# A nanobody against 6-carboxy-5,6,7,8-tetrahydropterin synthase

A surface that mixes charged and nonpolar groups poses a double problem: a binder must cover the hydrocarbon while compensating the polar groups for the water they lose. This site on bacterial 6-carboxy-5,6,7,8-tetrahydropterin synthase is such a surface, with acids, bases and amides set among valines on helices beside a proline-bearing loop.

Target sequence: MYELTIKRSFVAKHGLRHYQGGTEPIHEHEWHVWITITGTTLDQSGCLIDFVDLNTWFEQSIADWNGKILNEVPPFDDKTSSPSAENVAKVIYNRLSEVVPNTVVLRQIEVEEEPGCRAAYRGMD

Starting nanobody: DVQLQASGGGSVQAGGSLRLSCVASQNNISFFVVGWYRQVPGSQRERVALILGDLIMYAGSVEGRFTISRDNAKNSIYLQMNNLKPEDSAVYYCRAKTFDDYWGQGTQVTVSS

Computed backbone of the complex, before any changes:
């Protein structure tokens, strides 16, 4: 079983909903994202997945958030949806898991917005 | 909750064309991963085509023959299927996903020799 992890980042503002009696004041983070892929089959170049492809897919998965206020864009423009690191990880996972080739498995998405505080999503299994 | 209504299936001879449509009950599907899947009895659903942002992907078996598109103003997803073959016969399902995973009811496509 091979495993690889790549790190990417994007910039976005957010405020947690339903936090201590309301929504936090909007503030900005650089969001660090670790993408972990697993599989048993390498391509002819000995790679589990093409990093250029994986980077392109990641960029598309967050394109509607980059430079934005997450509370104002889907899916977090819904008052029931809080743009927490946990939920951001879940949405990125749900988007990327649909595009990765069937030769690999998206193991997890890990997100850090506050230094030293990471949340991970591994899907429902 | 999002409801997806698929239509446009039918019977056609090999080499023919069909256009599938899928209408979402809610506006603003531009931020979903949207796609078309197909299933023959006894098999798992297989991905045919999907859209993520500006990225469009196709199954190798349909590339060059099928075109997926999205009309955000109409909350609709389309699959133009050209040069149809008997092995394309299946129930076709549209799908939309962000937090939750929504599927259409399916529309039957039958391609005769």
């Amino acid at each position: 079983m091979y495993e690889l992890t790549i790190k990417r980042s994007f910039v976005a503002k957010h405020g947690l909903r339903h936090y201590q009696g309301g929504t936090e004041p909007i503030h900005e983070h650089e969001w660090h994202v670790w993408i972990t892929i697993t599989g048993t089959t390498l391509d002819q170049s000995g790679c589990l997945i093409d990093f250029v492809d994986l980077n392109t897919w990641f960029e598309q998965s967050i394109a509607d958030w980059n430079g934005k206020i997450l509370n104002e864009v889907p899916p977090f423009d819904d008052k029931t949806s809080s743009p927490s690191a946990e939920n951001v990880a879940k949405v990125i996972y749900n988007r990327l898991s649909e595009v990765v080739p069937n030769t690999v498995v998206l193991r997890q998405i890990e997100v850090e917005e506050e230094p030293g505080c990471r949340a991970a999503y591994r899907g429902m299994d | 909750d999002v409801q997806l209504q698929a239509s446009g299936g039918g019977s056609v001879q090999a080499g023919g064309s069909l256009r599938l449509s899928c209408v979402a009950s809610q506006n603003n599907i531009s931020f979903f991963v949207v796609g078309w899947y197909r299933q023959v009895p006894g098999s798992q659903r297989e991905r045919v085509a999907l859209i993520l942002g500006d990225l469009i992907m196709y199954a190798g078996s349909v590339e060059g023959r099928f075109t997926i598109s999205r009309d955000n103003a109409k909350n609709s997803i389309y699959l133009q299927m050209n040069n149809l073959k008997p092995e394309d016969s299946a129930v076709y399902y549209c799908r939309a996903k962000t937090f939750d995973d929504y599927w259409g009811q399916g529309t039957q496509v039958t391609v005769s020799s």

All structures and binding effects here come from computation, not experiment. Each design adds one mutation to the baseline, the best design so far. Numbering is sequential along each chain and follows no antibody scheme.

## The three binding loops

The first design carries N28W in CDR1, where the asparagine only grazes target Pro74. It scores below the baseline. Trp28 finds no lasting partner, and although binder Lys97 gains a hydrogen bond to target Asn94, binder Phe31 loses its contacts with target Pro74 and Arg95, and binder Leu52 leaves target Gln60. The bulky indole may unsettle the loop.

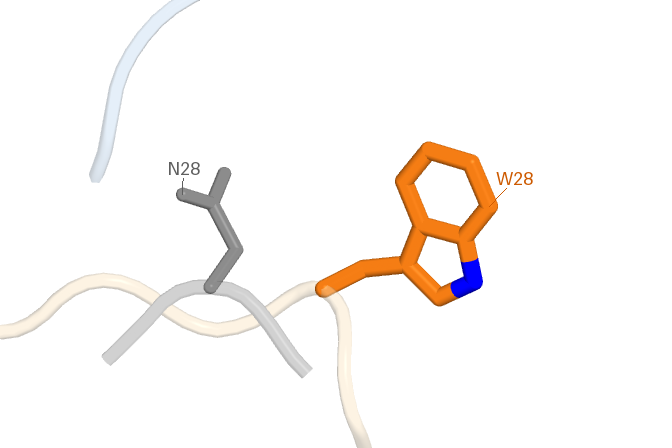
N28W, with the old binder laid onto the new pose, the old side chain gray and the new one orange; target residues, blue in other close-ups, are too distant to draw. The close-ups each come from a single predicted structure, whose polar contacts are dashed; the description keeps to bonds found in a majority of the models.

F99L alters a CDR3 ring that lies against target Pro75, Phe76, Ser81, Asn87, Lys90 and Val91. Predicted binding is about the same, so Phe99 stays. Leucine gives up Phe76 and Ser81 but keeps the rest, along with a backbone hydrogen bond to target Asn94. New packing by binder Asn28 and Thr98 on the target prolines may compensate.

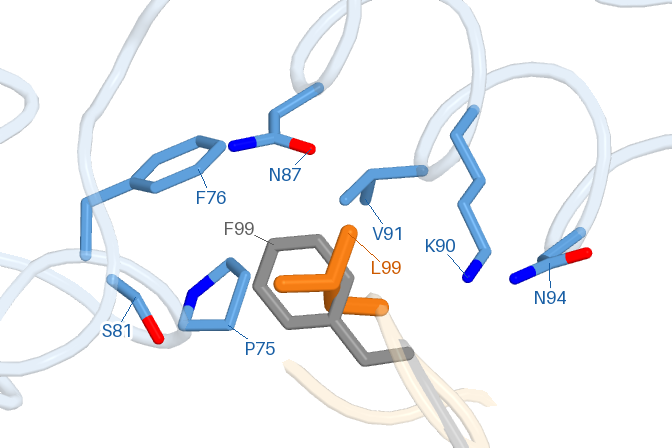
F99L among target Pro75, Phe76, Ser81, Asn87, Lys90, Val91 and Asn94.

In CDR2, D54S replaces an aspartate that bonds to target Gln60 through its backbone. The design scores level with the baseline and is set aside. Serine adds a side-chain hydrogen bond to Gln60, perhaps worth no more than the bonds to water it replaces.

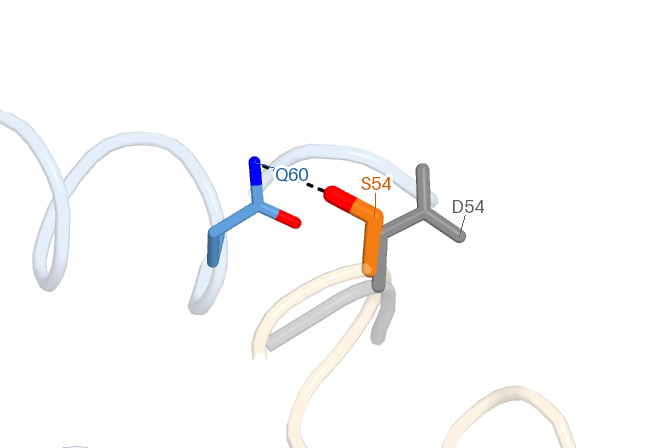
D54S beside target Gln60.

F99Y adds a hydroxyl to the ring resting on target Pro75, Val91 and their neighbors. The mutation is computed to be neutral and is not kept. Tyrosine hydrogen-bonds to target Asn87 but loses Phe76 and Ser81, apparently an even trade.

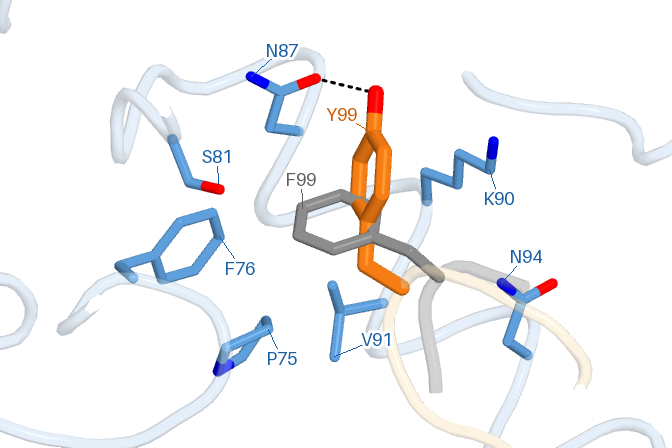
F99Y with target Pro75, Phe76, Ser81, Asn87, Lys90, Val91 and Asn94.

T98Q changes a CDR3 residue whose only contact is a backbone hydrogen bond to target Asn94. Expected binding hardly moves, and the baseline stands. Glutamine reaches target Pro75 and hydrogen-bonds to target Arg95, but ordering and dehydrating a flexible amide may cancel the gain.

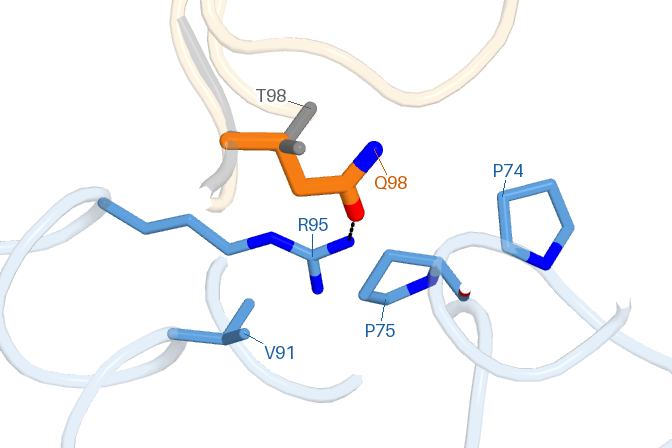
T98Q near target Pro74, Pro75, Val91 and Arg95.

## The helical face

L52F enlarges a CDR2 side chain seated among target Gln60, Ser61, Arg95 and Val99. It is predicted to impair binding. Phenylalanine touches the same residues, while binder Leu50 loses target Val99, suggesting that the rigid ring fits this space less well.

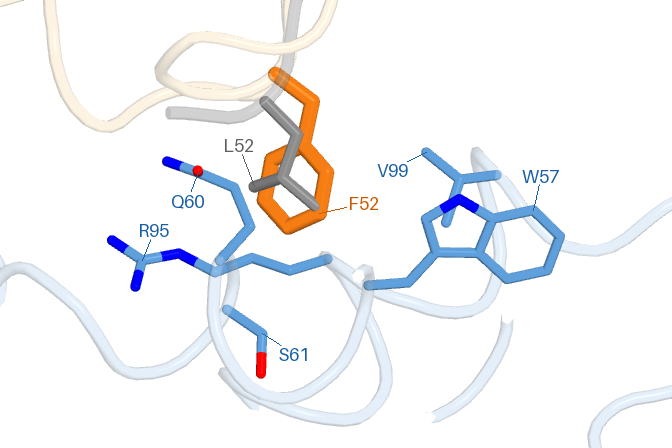
L52F among target Trp57, Gln60, Ser61, Arg95 and Val99.

R95Y replaces the binder's own Arg95, a CDR3 residue salt-bridged to target Glu98. The design scores alongside the baseline and is not adopted. Tyrosine hydrogen-bonds to Glu98, which may substitute for the ion pair. CDR1 contacts also shift: Phe32 meets target Ser61, Asp64 and Arg95, while Phe31 and Val33 lose contacts.

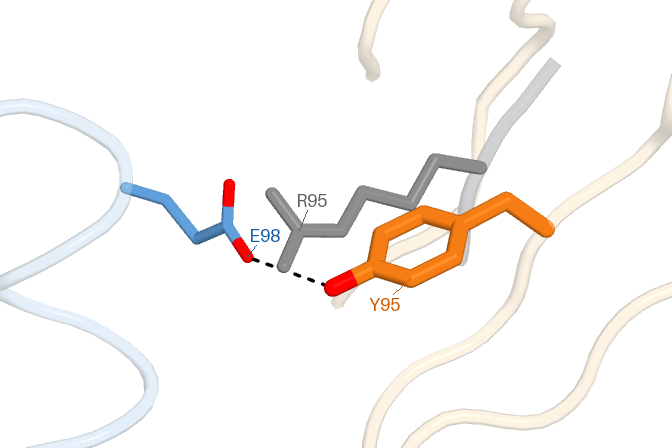
Binder mutation R95Y opposite target Glu98.

## Around the proline pair and the acidic residues

Binder Phe31, in CDR1, lies against target Asp64 and Pro74, with its backbone bonded to target Arg95. F31W is computed to make little difference, leaving the baseline in place. Tryptophan exchanges Asp64 for target Pro75, so the larger ring seems to relocate contact without adding much.

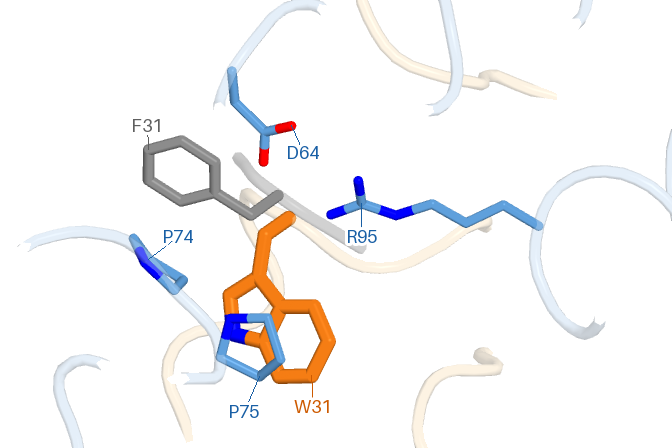
F31W with target Asp64, Pro74, Pro75 and Arg95.

F31H puts an imidazole in place of that same phenyl ring beside target Asp64 and Pro74. It is predicted to improve binding and becomes the baseline. His31 touches target Pro74 and Pro75 and keeps the backbone bond, just as tryptophan does, so its contacts alone do not explain the gain. A small polar ring may better suit the charged surroundings. Elsewhere, binder Lys97 gains a hydrogen bond to target Ser97, and binder Val33 leaves target Arg95.

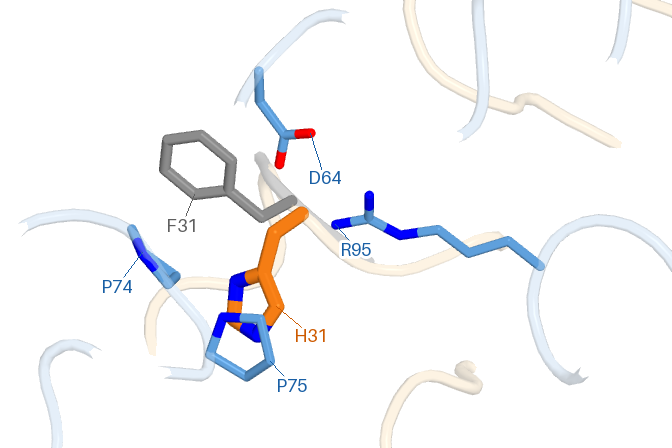
F31H with target Asp64, Pro74, Pro75 and Arg95.

K97L replaces a CDR3 lysine that runs along target Asn94 and Glu98, pairing with the acid and hydrogen-bonding to target Ser97. This design is expected to be a weaker binder. Leucine preserves the packing, and binder Val33 regains target Arg95, but both polar links disappear, which is the likely cost.

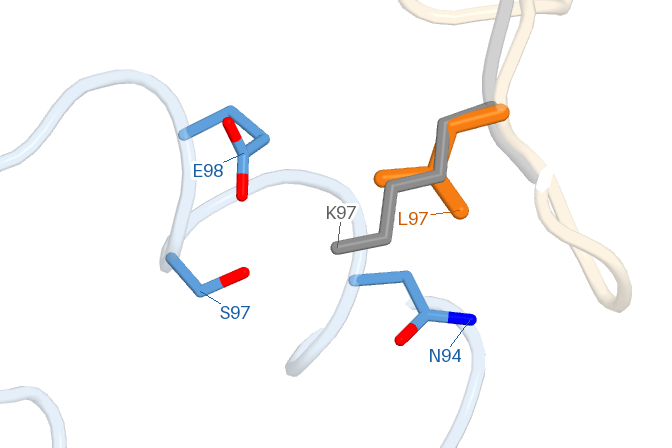
K97L beside target Asn94, Ser97 and Glu98.

T98L changes the threonine held to target Asn94 only through its backbone. The design scores above the baseline, and Leu98 is carried forward with His31. Leucine keeps that bond and covers target Pro74 and Pro75, plausibly burying their nonpolar rings without the polar burden of glutamine.

Neighboring adjustments may also contribute. Binder His31 moves from target Pro75 to Asp64, where it packs and forms a hydrogen bond. Binder Phe99 loses target Phe76 but gains a backbone bond to target Lys90, and binder Lys97 releases target Ser97.

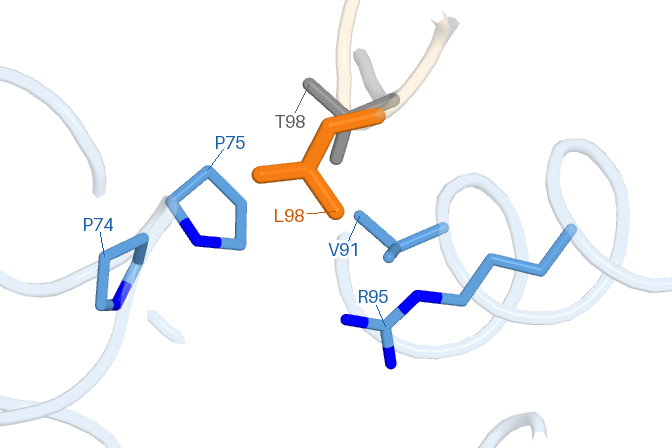
T98L near target Pro74, Pro75, Val91 and Arg95.

On this baseline, K97L removes a lysine that still lies along target Asn94 and forms a salt bridge with Glu98. The mutation is computed to be neutral, and lysine stays. Leucine again keeps the packing, while binder Arg95 now also packs against target Glu98. That added contact, or having no Ser97 bond left to lose, may explain why the same mutation costs less here.

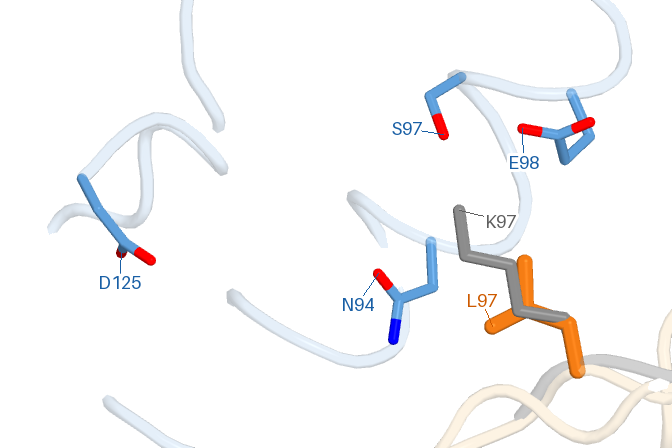
K97L with target Asn94, Ser97, Glu98 and Asp125.

## Packing against the helices

F99Y now modifies a ring touching target Pro75, Asn87, Lys90 and Val91. Predicted binding is essentially unchanged, and phenylalanine is retained. The hydrogen bond to target Asn87 appears again while the backbone bond to Lys90 disappears, possibly offsetting it.

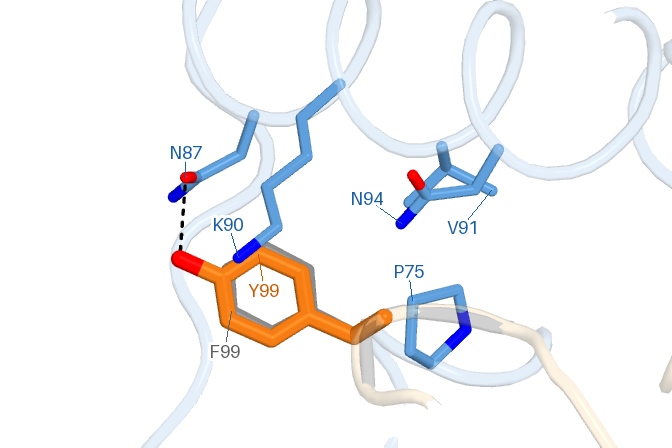
F99Y among target Pro75, Asn87, Lys90, Val91 and Asn94.

L52F is likewise applied to this baseline, where leucine still contacts target Gln60, Ser61, Arg95 and Val99. It is computed to be unfavorable. The contacts are unchanged and offer no explanation, though a penalty in both backgrounds points to the ring's size or shape more than to the earlier loss at binder Leu50.

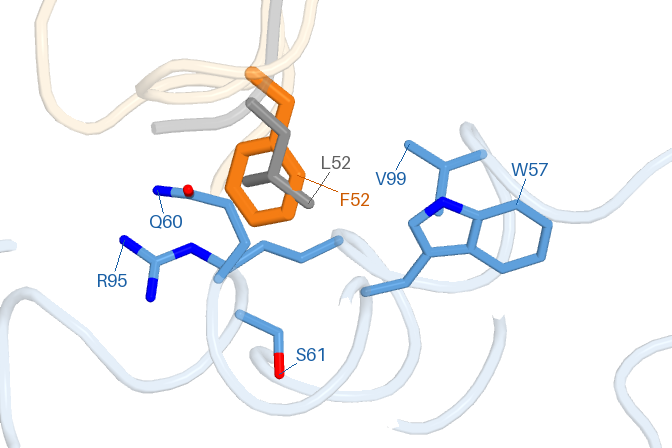
L52F with target Trp57, Gln60, Ser61, Arg95 and Val99.

## The CDR1 edge

N28D introduces a charge at a position that now has no stable target contact. The design scores about even with the baseline and is not kept. Asp28 also stays free of the target, and a new salt bridge between binder Asp100 and target Lys90 brings no evident benefit.

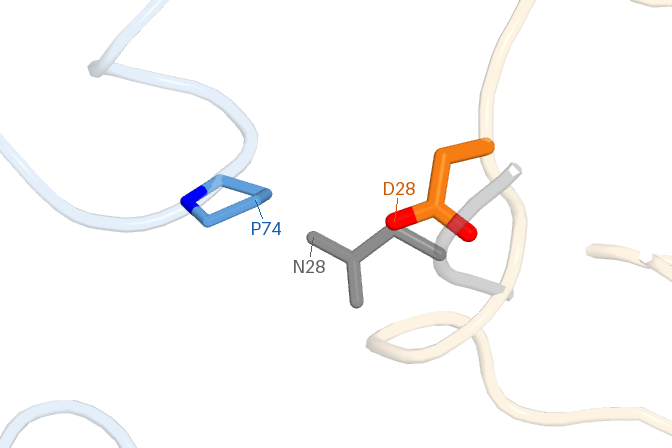
N28D near target Pro74.

H31L replaces the imidazole that rests on target Asp64 and Pro74 and hydrogen-bonds to the acid. The result is expected to be a far weaker binder. Leucine keeps the packing and the backbone bond to target Arg95, but probably leaves the carboxylate covered without a partner. Binder Phe99 also loses its backbone bond to target Lys90, and extra packing by binder Asn28 and Leu98 does not make up the difference.

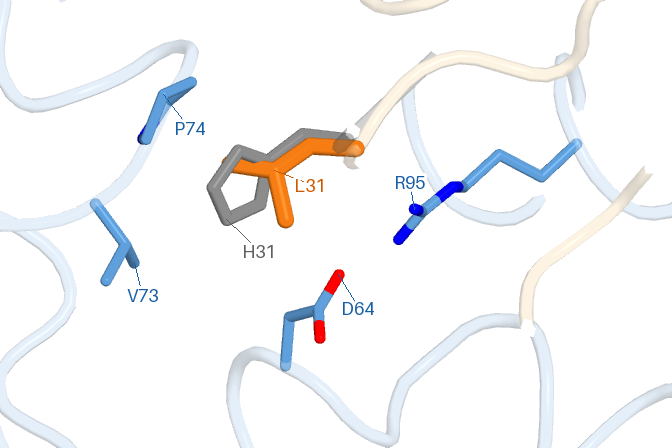
H31L with target Asp64, Val73, Pro74 and Arg95.

## What the site asks of a binder

The best design combines F31H and T98L and scores far above the starting nanobody.

Its sequence: DVQLQASGGGSVQAGGSLRLSCVASQNNISHFVVGWYRQVPGSQRERVALILGDLIMYAGSVEGRFTISRDNAKNSIYLQMNNLKPEDSAVYYCRAKLFDDYWGQGTQVTVSS

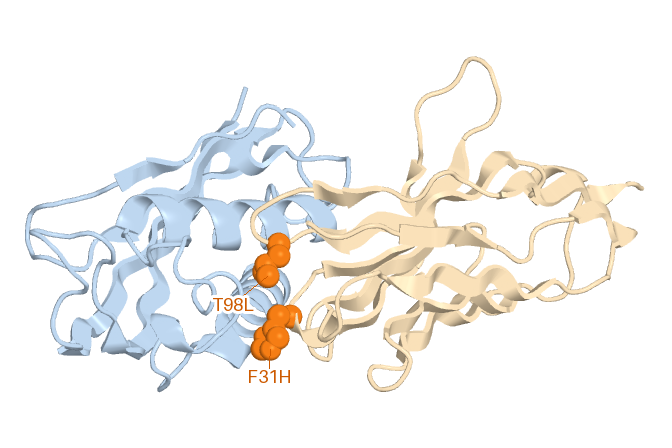
The final complex, with the target pale blue, the binder pale orange and the mutated side chains, His31 and Leu98, as orange spheres.

The predictions favor a compact polar ring at binder position 31, able to hydrogen-bond to target Asp64, and an aliphatic side chain at 98 to cover target Pro74 and Pro75. Binder position 99 accepts phenylalanine, tyrosine or leucine, and the backbones of 98 and 99 bond to target Asn94 throughout.

On the helical face, binder Leu50, Leu52, Leu55 and Met57 gather around target Val99, with leucine preferred to phenylalanine at 52. Binder Tyr37, Arg47, Arg95 and Lys97 supply polar partners for target Glu98. An individual salt bridge there can be dispensable, but lysine remains the safer choice at 97.

The predictions argue against tryptophan at binder position 28, phenylalanine at 52 and especially leucine at 31. Extra hydrogen bonds from positions 54, 98 and 99 bring no clear computed gain, so a new contact is not in itself a reason to keep a mutation.